# Mutating a minibinder against 3-hydroxyacyl-CoA dehydrogenase

The target is 3-hydroxyacyl-CoA dehydrogenase: MAFATRQFVRKMTSSAARAAAIRHVTVIGGGLMGAGIAQVIKTSQTSQETFDTLVDFSKALGKHPVLCKDTPGFIVNRLLVPYLMEAIRLHERGHGSKEDIDMAMKLGAGYPMGPFELLDYVGLDTSKFIMDGWNEMEPENPLFAPSPLLNKLVAEGKFGKKTGEGFYKHK

The starting binder is: MMLLFEYKGKIIIIDKQDGKKLNIAVDGEKVKTKTVRVSDFDLPDELVDFIEEFIGVKFPESMRINLIFFFIFS

Here is the predicted structure of the unmutated complex.
């Protein structure tokens, strides 16, 4: 148990001292040490000092830090949510079935799920909520345009796996 | 892959290993750690709810969907 080491980190006031204390607690969380990537996220509520400390901590764990500013993983959302919406629009235009579009992305781009599988997994209601918010901020941006099919499924209470049906039926 | 961030006064670390396990550490009033398997949860919202309860925060929808992307792609 690493109680004293973690509590020591909380009591320190300088960036250098916090970085050293974090290095001494490398085994917290069941073996966080090792090669890999760490997304270090700076929100509007995160001081530069805290952010720099987390970057140093990730390096001390043996990670390669990827610096993400403004909110946790908002770069990923900002790219993936419009991508998911464009997959729906491609289907609405008749350019591919849901199944074929999912397979094309898995085989062609190595995605672990296709976009319709992913929409059913994350929730159609959640995806619509986020896109509606972005559309309100930029109504003229075609990347944020509403989808009639998404709206219809959400209005029907078909939110994805959690409701037993979204774009697909689920057990 | 690892996520490191501060939210509502807590330092949060979520590390996904082998695509199967989440190691969650939170440094708030005290330091807490927990390990769970992603497969222990049928639905990703159940896993996010567990993380929220463990940390003692509520995430906005944008952070919830980002965590779900992390479960899938990391």
């Amino acid at each position: 148990m690493a109680f004293a080491t973690r509590q020591f980190v909380r009591k320190m006031t300088s960036s250098a001292a916090r970085a050293a204390a974090i290095r001494h607690v490398t085994v917290i969380g069941g073996g966080l040490m090792g090669a890999g990537i760490a997304q270090v996220i700076k929100t509007s509520q995160t001081s530069q000092e805290t952010f720099d400390t987390l970057v140093d901590f990730s390096k001390a764990l043996g990670k390669h830090p990827v610096l993400c500013k403004d909110t946790p993983g908002f770069i990923v959302n900002r790219l993936l949510v419009p991508y998911l919406m464009e997959a729906i629009r491609l289907h609405e235009r008749g350019h591919g079935s849901k199944e074929d579009i999912d397979m094309a992305m898995k085989l062609g781009a190595g995605y672990p799920m296709g976009p319709f599988e992913l929409l059913d997994y994350v929730g159609l209601d959640t995806s619509k909520f986020i896109m509606d918010g972005w559309n309100e901020m930029e109504p003229e941006n075609p990347l944020f345009a509403p989808s009639p099919l998404l709206n219809k499924l959400v209005a029907e209470g078909k939110f994805g796996k959690k409701t037993g049906e979204g774009f697909y039926k689920h057990k | 892959m690892m996520l490191l961030f501060e939210y509502k006064g807590k330092i949060i670390i979520i590390d996904k290993q082998d695509g199967k396990k989440l190691n969650i550490a939170v440094d708030g009033e005290k330091v807490k750690t927990k390990t769970v398997r992603v497969s222990d949860f049928d639905l990703p919202d159940e896993l996010v709810d567990f993380i929220e309860e463990f940390i003692g925060v509520k995430f906005p929808e944008s952070m919830r969907i980002n965590l779900i992307f992390f479960f899938i792609f990391s």

All structures and binding effects here come from computed models of the complex, not from measurements.

## Round 1

What happens when the starting binder, our first template, has phenylalanine in place of Leu4 and tyrosine in place of Phe69?

Result: The pair is predicted to be harmful and is dropped. Position 4, on the binder's first strand, keeps its contacts, but position 69, on its second helix, loses target Val81 and Leu84. Tyrosine's hydroxyl may sit poorly among these hydrophobic residues, though neither mutation is tested alone.

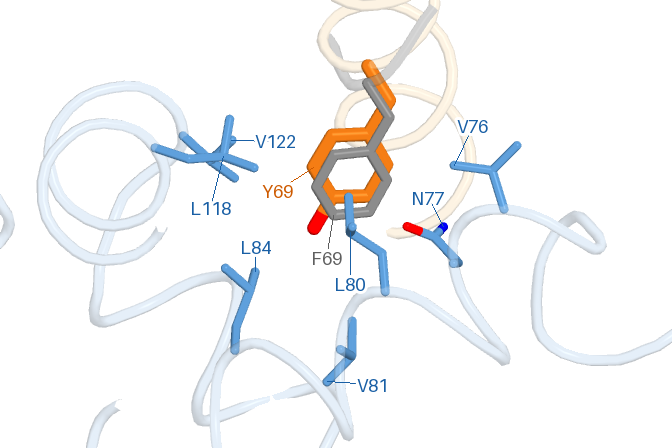
Tyrosine (orange) in place of binder Phe69 (gray), with target residues including Leu80, Val81 and Leu84 in blue. Each close-up shows one of several predicted models, with close polar atoms joined by dashes; the text counts only contacts that most of the models share.

## Round 2

How does the binder fare with glutamine in place of Asp42, in a loop?

Result: It is predicted to bind more weakly, so aspartate stays. The backbone of Asp42 hydrogen-bonds to target Lys161, whereas glutamine only grazes that lysine. Aspartate may help position the loop for this bond.

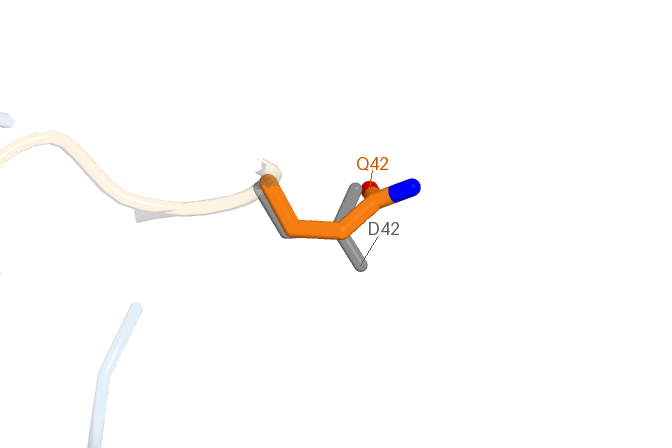
Glutamine in place of binder Asp42, with no target residue near enough to show.

## Round 3

What about leucine in place of Asp42, together with isoleucine in place of Met1 on the binder's first strand?

Result: These mutations are predicted to destabilize the complex, and the template stands. Leucine loses the backbone hydrogen bond to target Lys161, while isoleucine keeps contact with target Ile37 but gives up Gln39. Either loss could contribute.

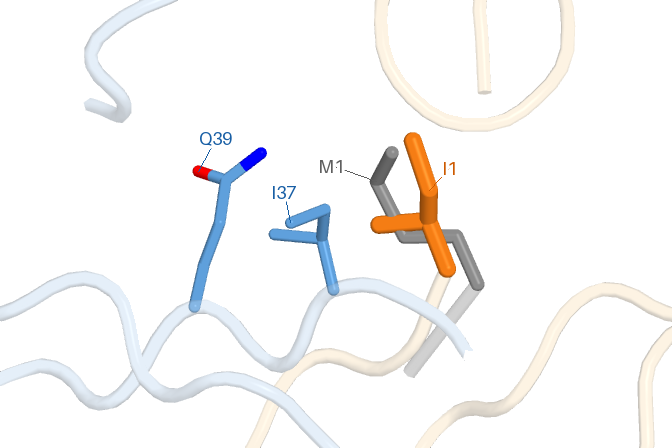
Isoleucine in place of binder Met1, beside target Ile37 and Gln39.

## Round 4

Does glutamine in place of Glu61, on the binder's second helix, make a difference?

Result: The mutation is predicted to be harmful and is not kept. Both side chains rest against target Phe129, and no contact is lost. A negative charge disappears, but the contacts do not explain the outcome.

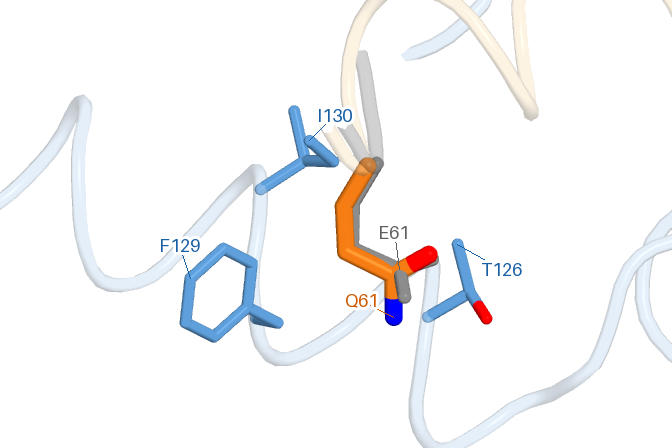
Glutamine in place of binder Glu61, near target Thr126, Phe129 and Ile130.

## Round 5

What follows from glutamine in place of Met2 on the binder's first strand and glutamate in place of Ile72 on its second helix?

Result: Weaker binding is predicted, and both are discarded. Glutamine hydrogen-bonds to the backbone of target Leu32 but loses methionine's packing against Leu32 and Leu61. Position 72 leaves target Pro112, Met113 and Tyr121 for Thr126, and the binder shifts. Both mutations put polar groups where hydrophobic ones were packed, a plausible shared cost.

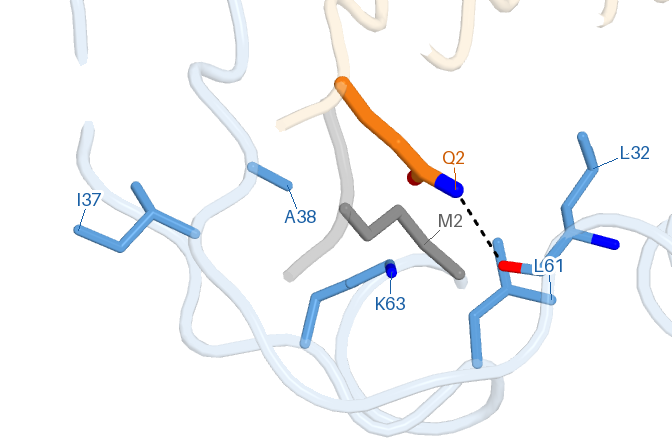
Glutamine in place of binder Met2, with target Leu32, Ala38, Leu61 and Lys63.

## Round 6

Suppose the binder has glutamate in place of Asp42 and, on its second helix, threonine in place of Phe73. What would you expect?

Result: The combination is predicted to destabilize the complex and is set aside. Phe73 lies against target Leu80, Tyr111, Pro112 and Leu118, whereas the smaller threonine meets only Val76 as the binder repositions. Glutamate preserves the charge at position 42, yet loses the backbone hydrogen bond to target Lys161. The two effects cannot be separated.

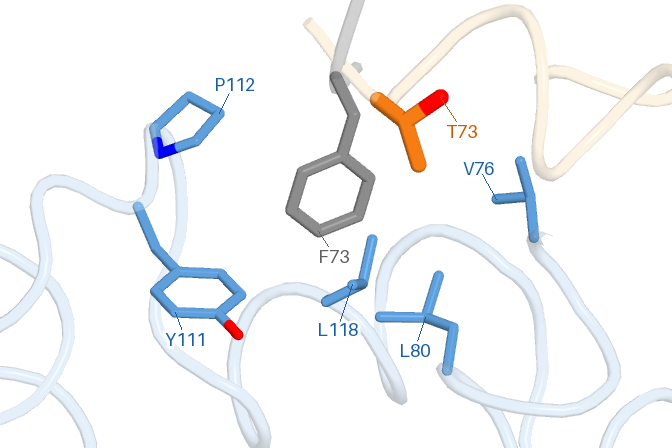
Threonine in place of binder Phe73, with target Val76, Leu80, Tyr111, Pro112 and Leu118.

## Round 7

What comes of leucine in place of Asp27 on the binder's third strand and isoleucine in place of Met63 on its second helix?

Result: This design is predicted to bind more tightly and becomes the template. Neither old residue touches the target consistently. Leucine now nestles against target Phe8, Val25 and Phe57, a hydrophobic patch ill suited to aspartate, and isoleucine meets target Phe74. The added nonpolar contact probably helps, but the credit belongs to the pair.

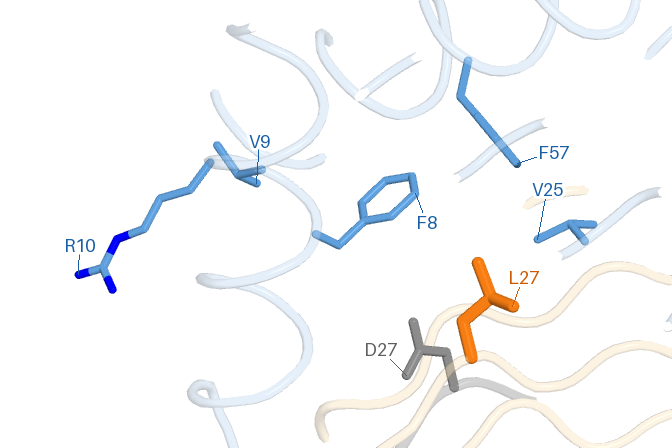
Leucine in place of binder Asp27, with target Phe8, Val25 and Phe57.

## Round 8

How does the binder's second helix take to lysine in place of Ser62 and arginine in place of Ile65?

Result: The mutations are predicted to be harmful, so neither is retained. Lysine reaches target Thr71 but loses the backbone hydrogen bond to Asn77. Arginine gains a salt bridge with target Asp125 and a hydrogen bond to Thr126, yet leaves Val122 and approaches the positively charged Lys162. Repulsion and lost contacts may outweigh the new bonds.

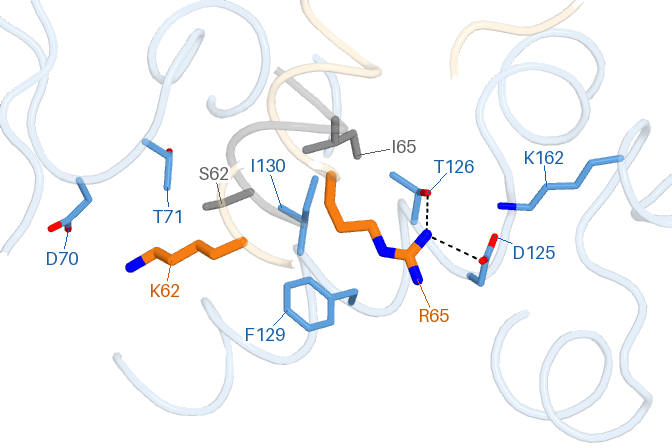
Arginine in place of binder Ile65 and lysine in place of Ser62, with target Thr71, Asp125, Thr126 and Lys162.

## Round 9

What do serine in place of Met1 and methionine in place of Ile13, on the binder's first two strands, do?

Result: Together they are predicted to stabilize the complex, and both enter the template. Serine only brushes target Ile37, where methionine packed, and position 13 trades target Leu32 for Val25. The backbone of binder Glu29 gains a hydrogen bond to target Lys11, while the first strand loses other packing. These mixed changes offer no clear explanation.

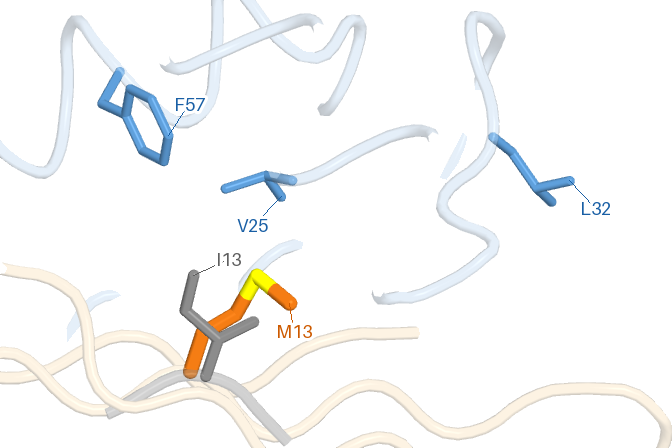
Methionine in place of binder Ile13, with target Val25, Leu32 and Phe57.

## Round 10

How about histidine in place of Asn23 on the binder's third strand?

Result: It is predicted to be harmless but no real improvement, so asparagine remains. Asparagine skims target Gly29, whereas histidine lies against target Ile28 and hydrogen-bonds to its backbone. The new bond may merely replace one to water.

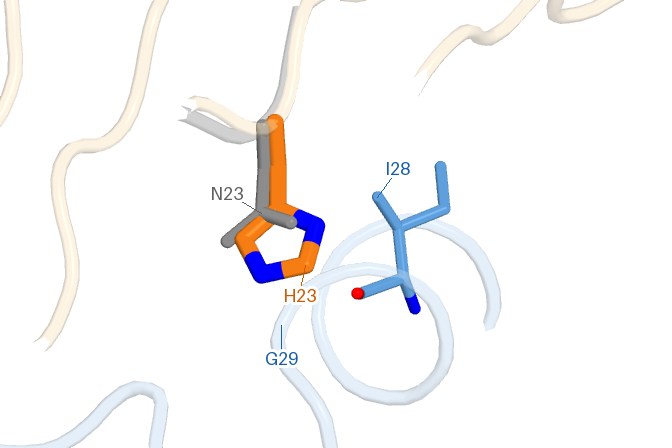
Histidine in place of binder Asn23, beside target Ile28 and Gly29.

## Round 11

What is the effect of phenylalanine in place of Leu43, in the loop before the binder's first helix?

Result: The binder is predicted to bind more weakly, and leucine stays. Both residues contact target Lys161 and Lys162, so the local contacts leave the cause unclear. Elsewhere, binder Glu6 loses its hydrogen bonds to target Thr46, which may reflect an indirect effect of the bulkier ring.

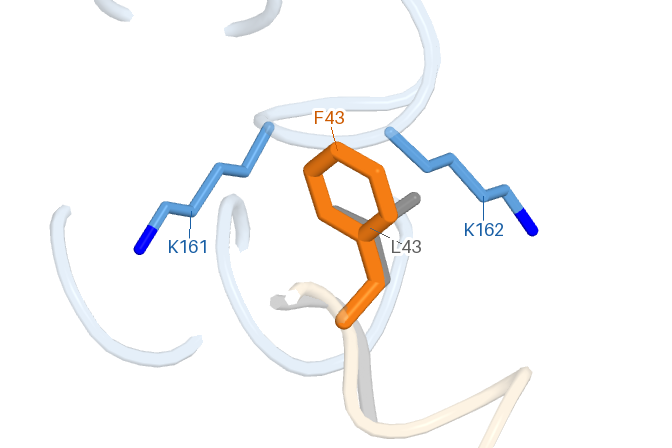
Phenylalanine in place of binder Leu43, beside target Lys161 and Lys162.

## Round 12

What if the binder's second helix carries methionine in place of both Ile65 and Phe69?

Result: A less stable complex is predicted, and the template is unchanged. Position 65 exchanges target Thr126 for Asn77 and Val81. Position 69 keeps target Val76, Leu80 and Leu118 but loses Asn77, Val81, Leu84 and Val122. A flexible chain probably fills this site less fully than a broad ring, although either mutation could be responsible.

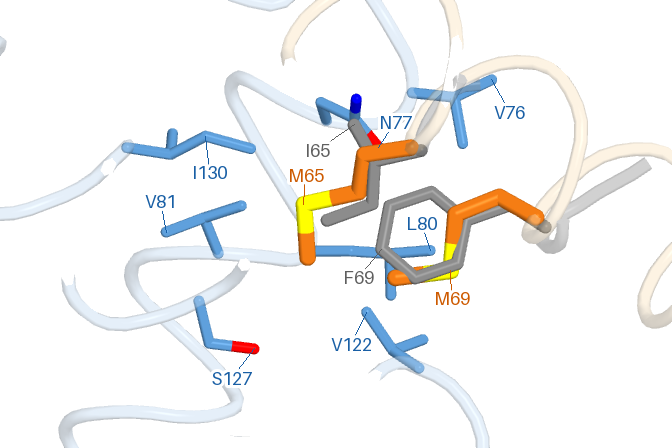
Methionine in place of binder Ile65 and Phe69, with target Asn77, Leu80, Val81, Val122 and Ile130.

## Round 13

Where do serine in place of Gln17, on the binder's second strand, and alanine in place of Phe73 lead?

Result: The pair is predicted to be very harmful and is dropped. Gln17 has only glancing contacts to lose, but Phe73 gives up target Leu80, Tyr111, Pro112 and Leu118, and neighboring binder residues also lose packing. The missing ring is the likelier cause, consistent with round 6, though neither round isolates it.

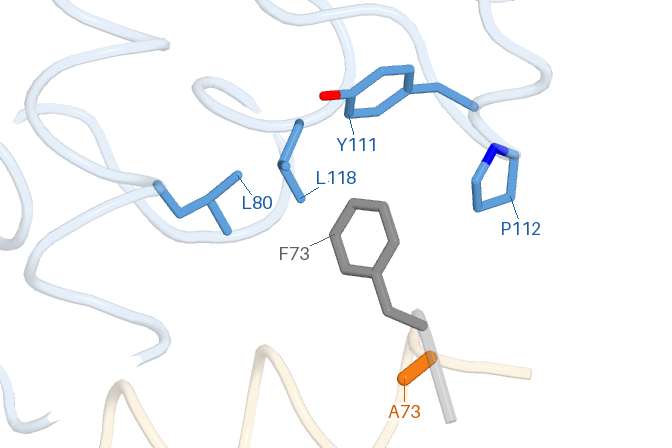
Alanine in place of binder Phe73, with target Leu80, Tyr111, Pro112 and Leu118.

## Round 14

What does serine in place of the binder's Ile65 do on its own?

Result: Binding is predicted to be much weaker, so isoleucine is kept. Serine hydrogen-bonds to target Asn77 but abandons Val122, Thr126 and Ile130. Arginine and methionine each lose part of that set too, suggesting that isoleucine's branched, hydrophobic shape suits this spot.

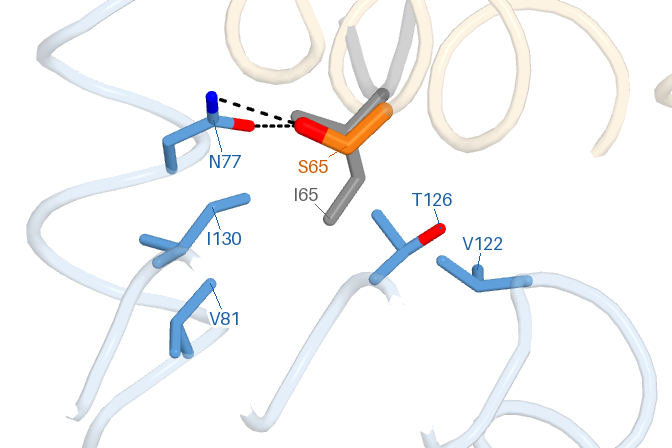
Serine in place of binder Ile65, with target Asn77, Val122, Thr126 and Ile130.

## Round 15

How does the binder respond to proline in place of Ser1 and leucine in place of Glu61?

Result: These mutations are predicted to destabilize the complex greatly, and neither goes forward. Position 1 still grazes target Ile37, and position 61 still meets target Phe129, so the contacts do not explain so large an effect. As in round 4, removing the charge at position 61 may matter, but proline could also contribute.

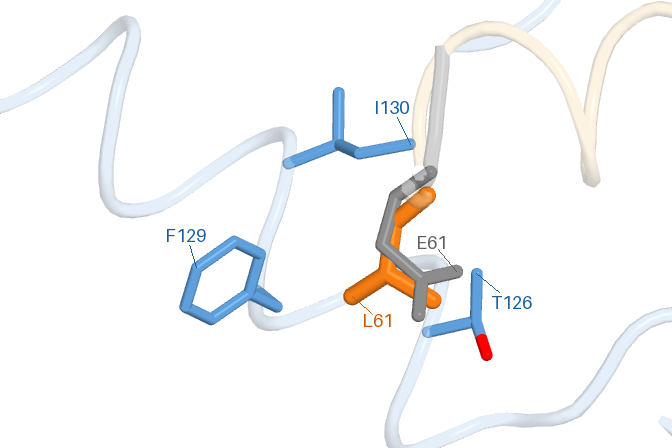
Leucine in place of binder Glu61, near target Thr126, Phe129 and Ile130.

## Round 16

What would you predict for glutamine in place of Asp45 on the binder's first helix?

Result: The mutation is predicted to be about neutral, and the template keeps aspartate. Its salt bridge with target Lys162 gives way to packing against that lysine and hydrogen bonds to the backbone of target Tyr121 and Val122. One set of interactions seems to compensate for the other.

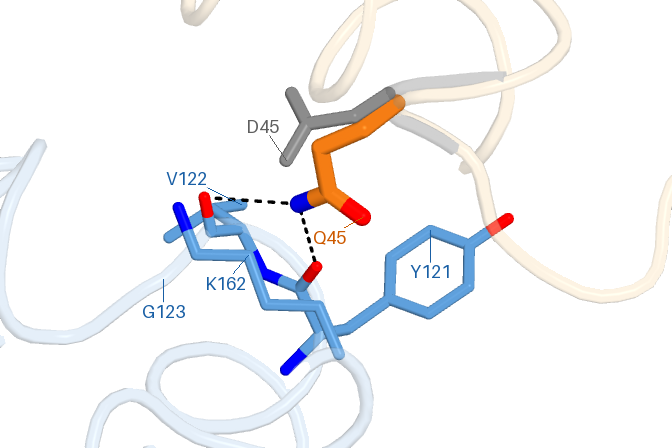
Glutamine in place of binder Asp45, with target Tyr121, Val122 and Lys162.

## Round 17

What happens with leucine in place of Ser62 on the binder's second helix?

Result: Leucine is predicted to be helpful and joins the template. It preserves the backbone hydrogen bond to target Asn77 and adds packing against Gly73, Phe74, Asn77 and Ile130. It appears to fill space that serine leaves open. Size alone seems insufficient, since lysine in round 8 reaches elsewhere and loses the bond.

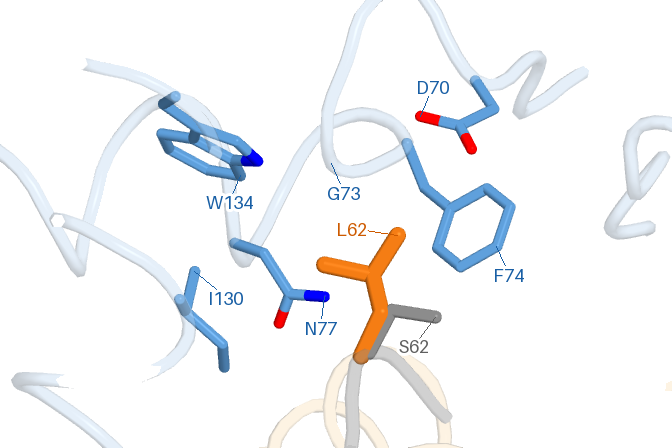
Leucine in place of binder Ser62, with target Gly73, Phe74, Asn77 and Ile130.

## Round 18

What about alanine in place of both Leu4 and Gln17 on the binder's strands?

Result: The design is predicted to bind far more weakly and is discarded. Position 4 keeps its backbone hydrogen bonds with target Gln39 and Ile41 but loses Leu54, and the binder shifts. Position 17 loses only faint contacts with target Gly29 and Gly30. Leucine's packing looks the greater loss, though Gln17 is also replaced in round 13 and cannot be ruled out.

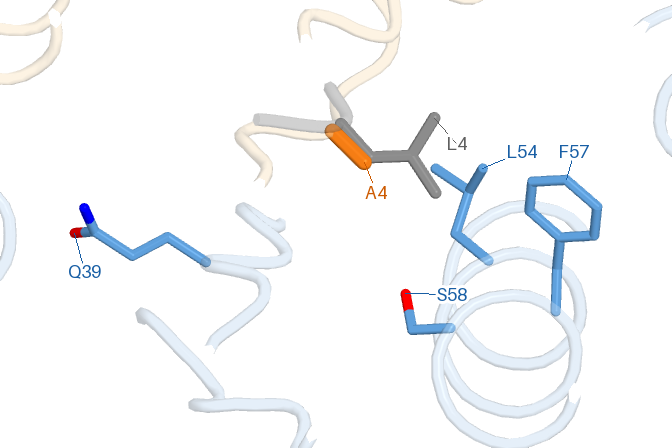
Alanine in place of binder Leu4, with target Gln39, Leu54, Phe57 and Ser58.

## What this target wants

The best design comes from round 17 and is predicted to bind far more tightly than the start. It carries Ser1, Met13, Leu27, Leu62 and Ile63: SMLLFEYKGKIIMIDKQDGKKLNIAVLGEKVKTKTVRVSDFDLPDELVDFIEEFIGVKFPELIRINLIFFFIFS

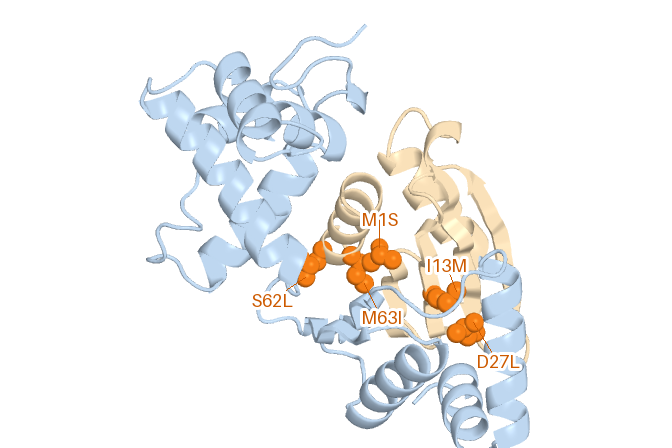
The final complex, with the target pale blue, the binder pale orange and the mutated side chains as orange spheres.

The predictions favor a hydrophobic face on the binder's second helix. Leucine at 62 lies against target Phe74 and Ile130, isoleucine at 65 against target Val122, Thr126 and Ile130, and isoleucine at 72 against target Pro112, Met113 and Tyr121. Phenylalanines at 69 and 73 cover the surface around target Leu80 and Leu118.

They also favor a first strand that pairs with the backbone of target Ile37, Gln39 and Ile41 and has sizable nonpolar side chains at 2 and 4, along with leucine at 27 facing target Phe8, Val25 and Phe57. Elsewhere in the binder, they prefer Asp42 and Leu43 beside target Lys161, and glutamate at 61, while tolerating histidine at 23 and glutamine at 45.

Single mutations support the preferences at 42, 43, 61, 62 and 65; the others rest on paired mutations and their contacts. Overall, the predictions disfavor shrinking the hydrophobic anchors, neutralizing Asp42 or Glu61, and trading close nonpolar packing for a new hydrogen bond or salt bridge.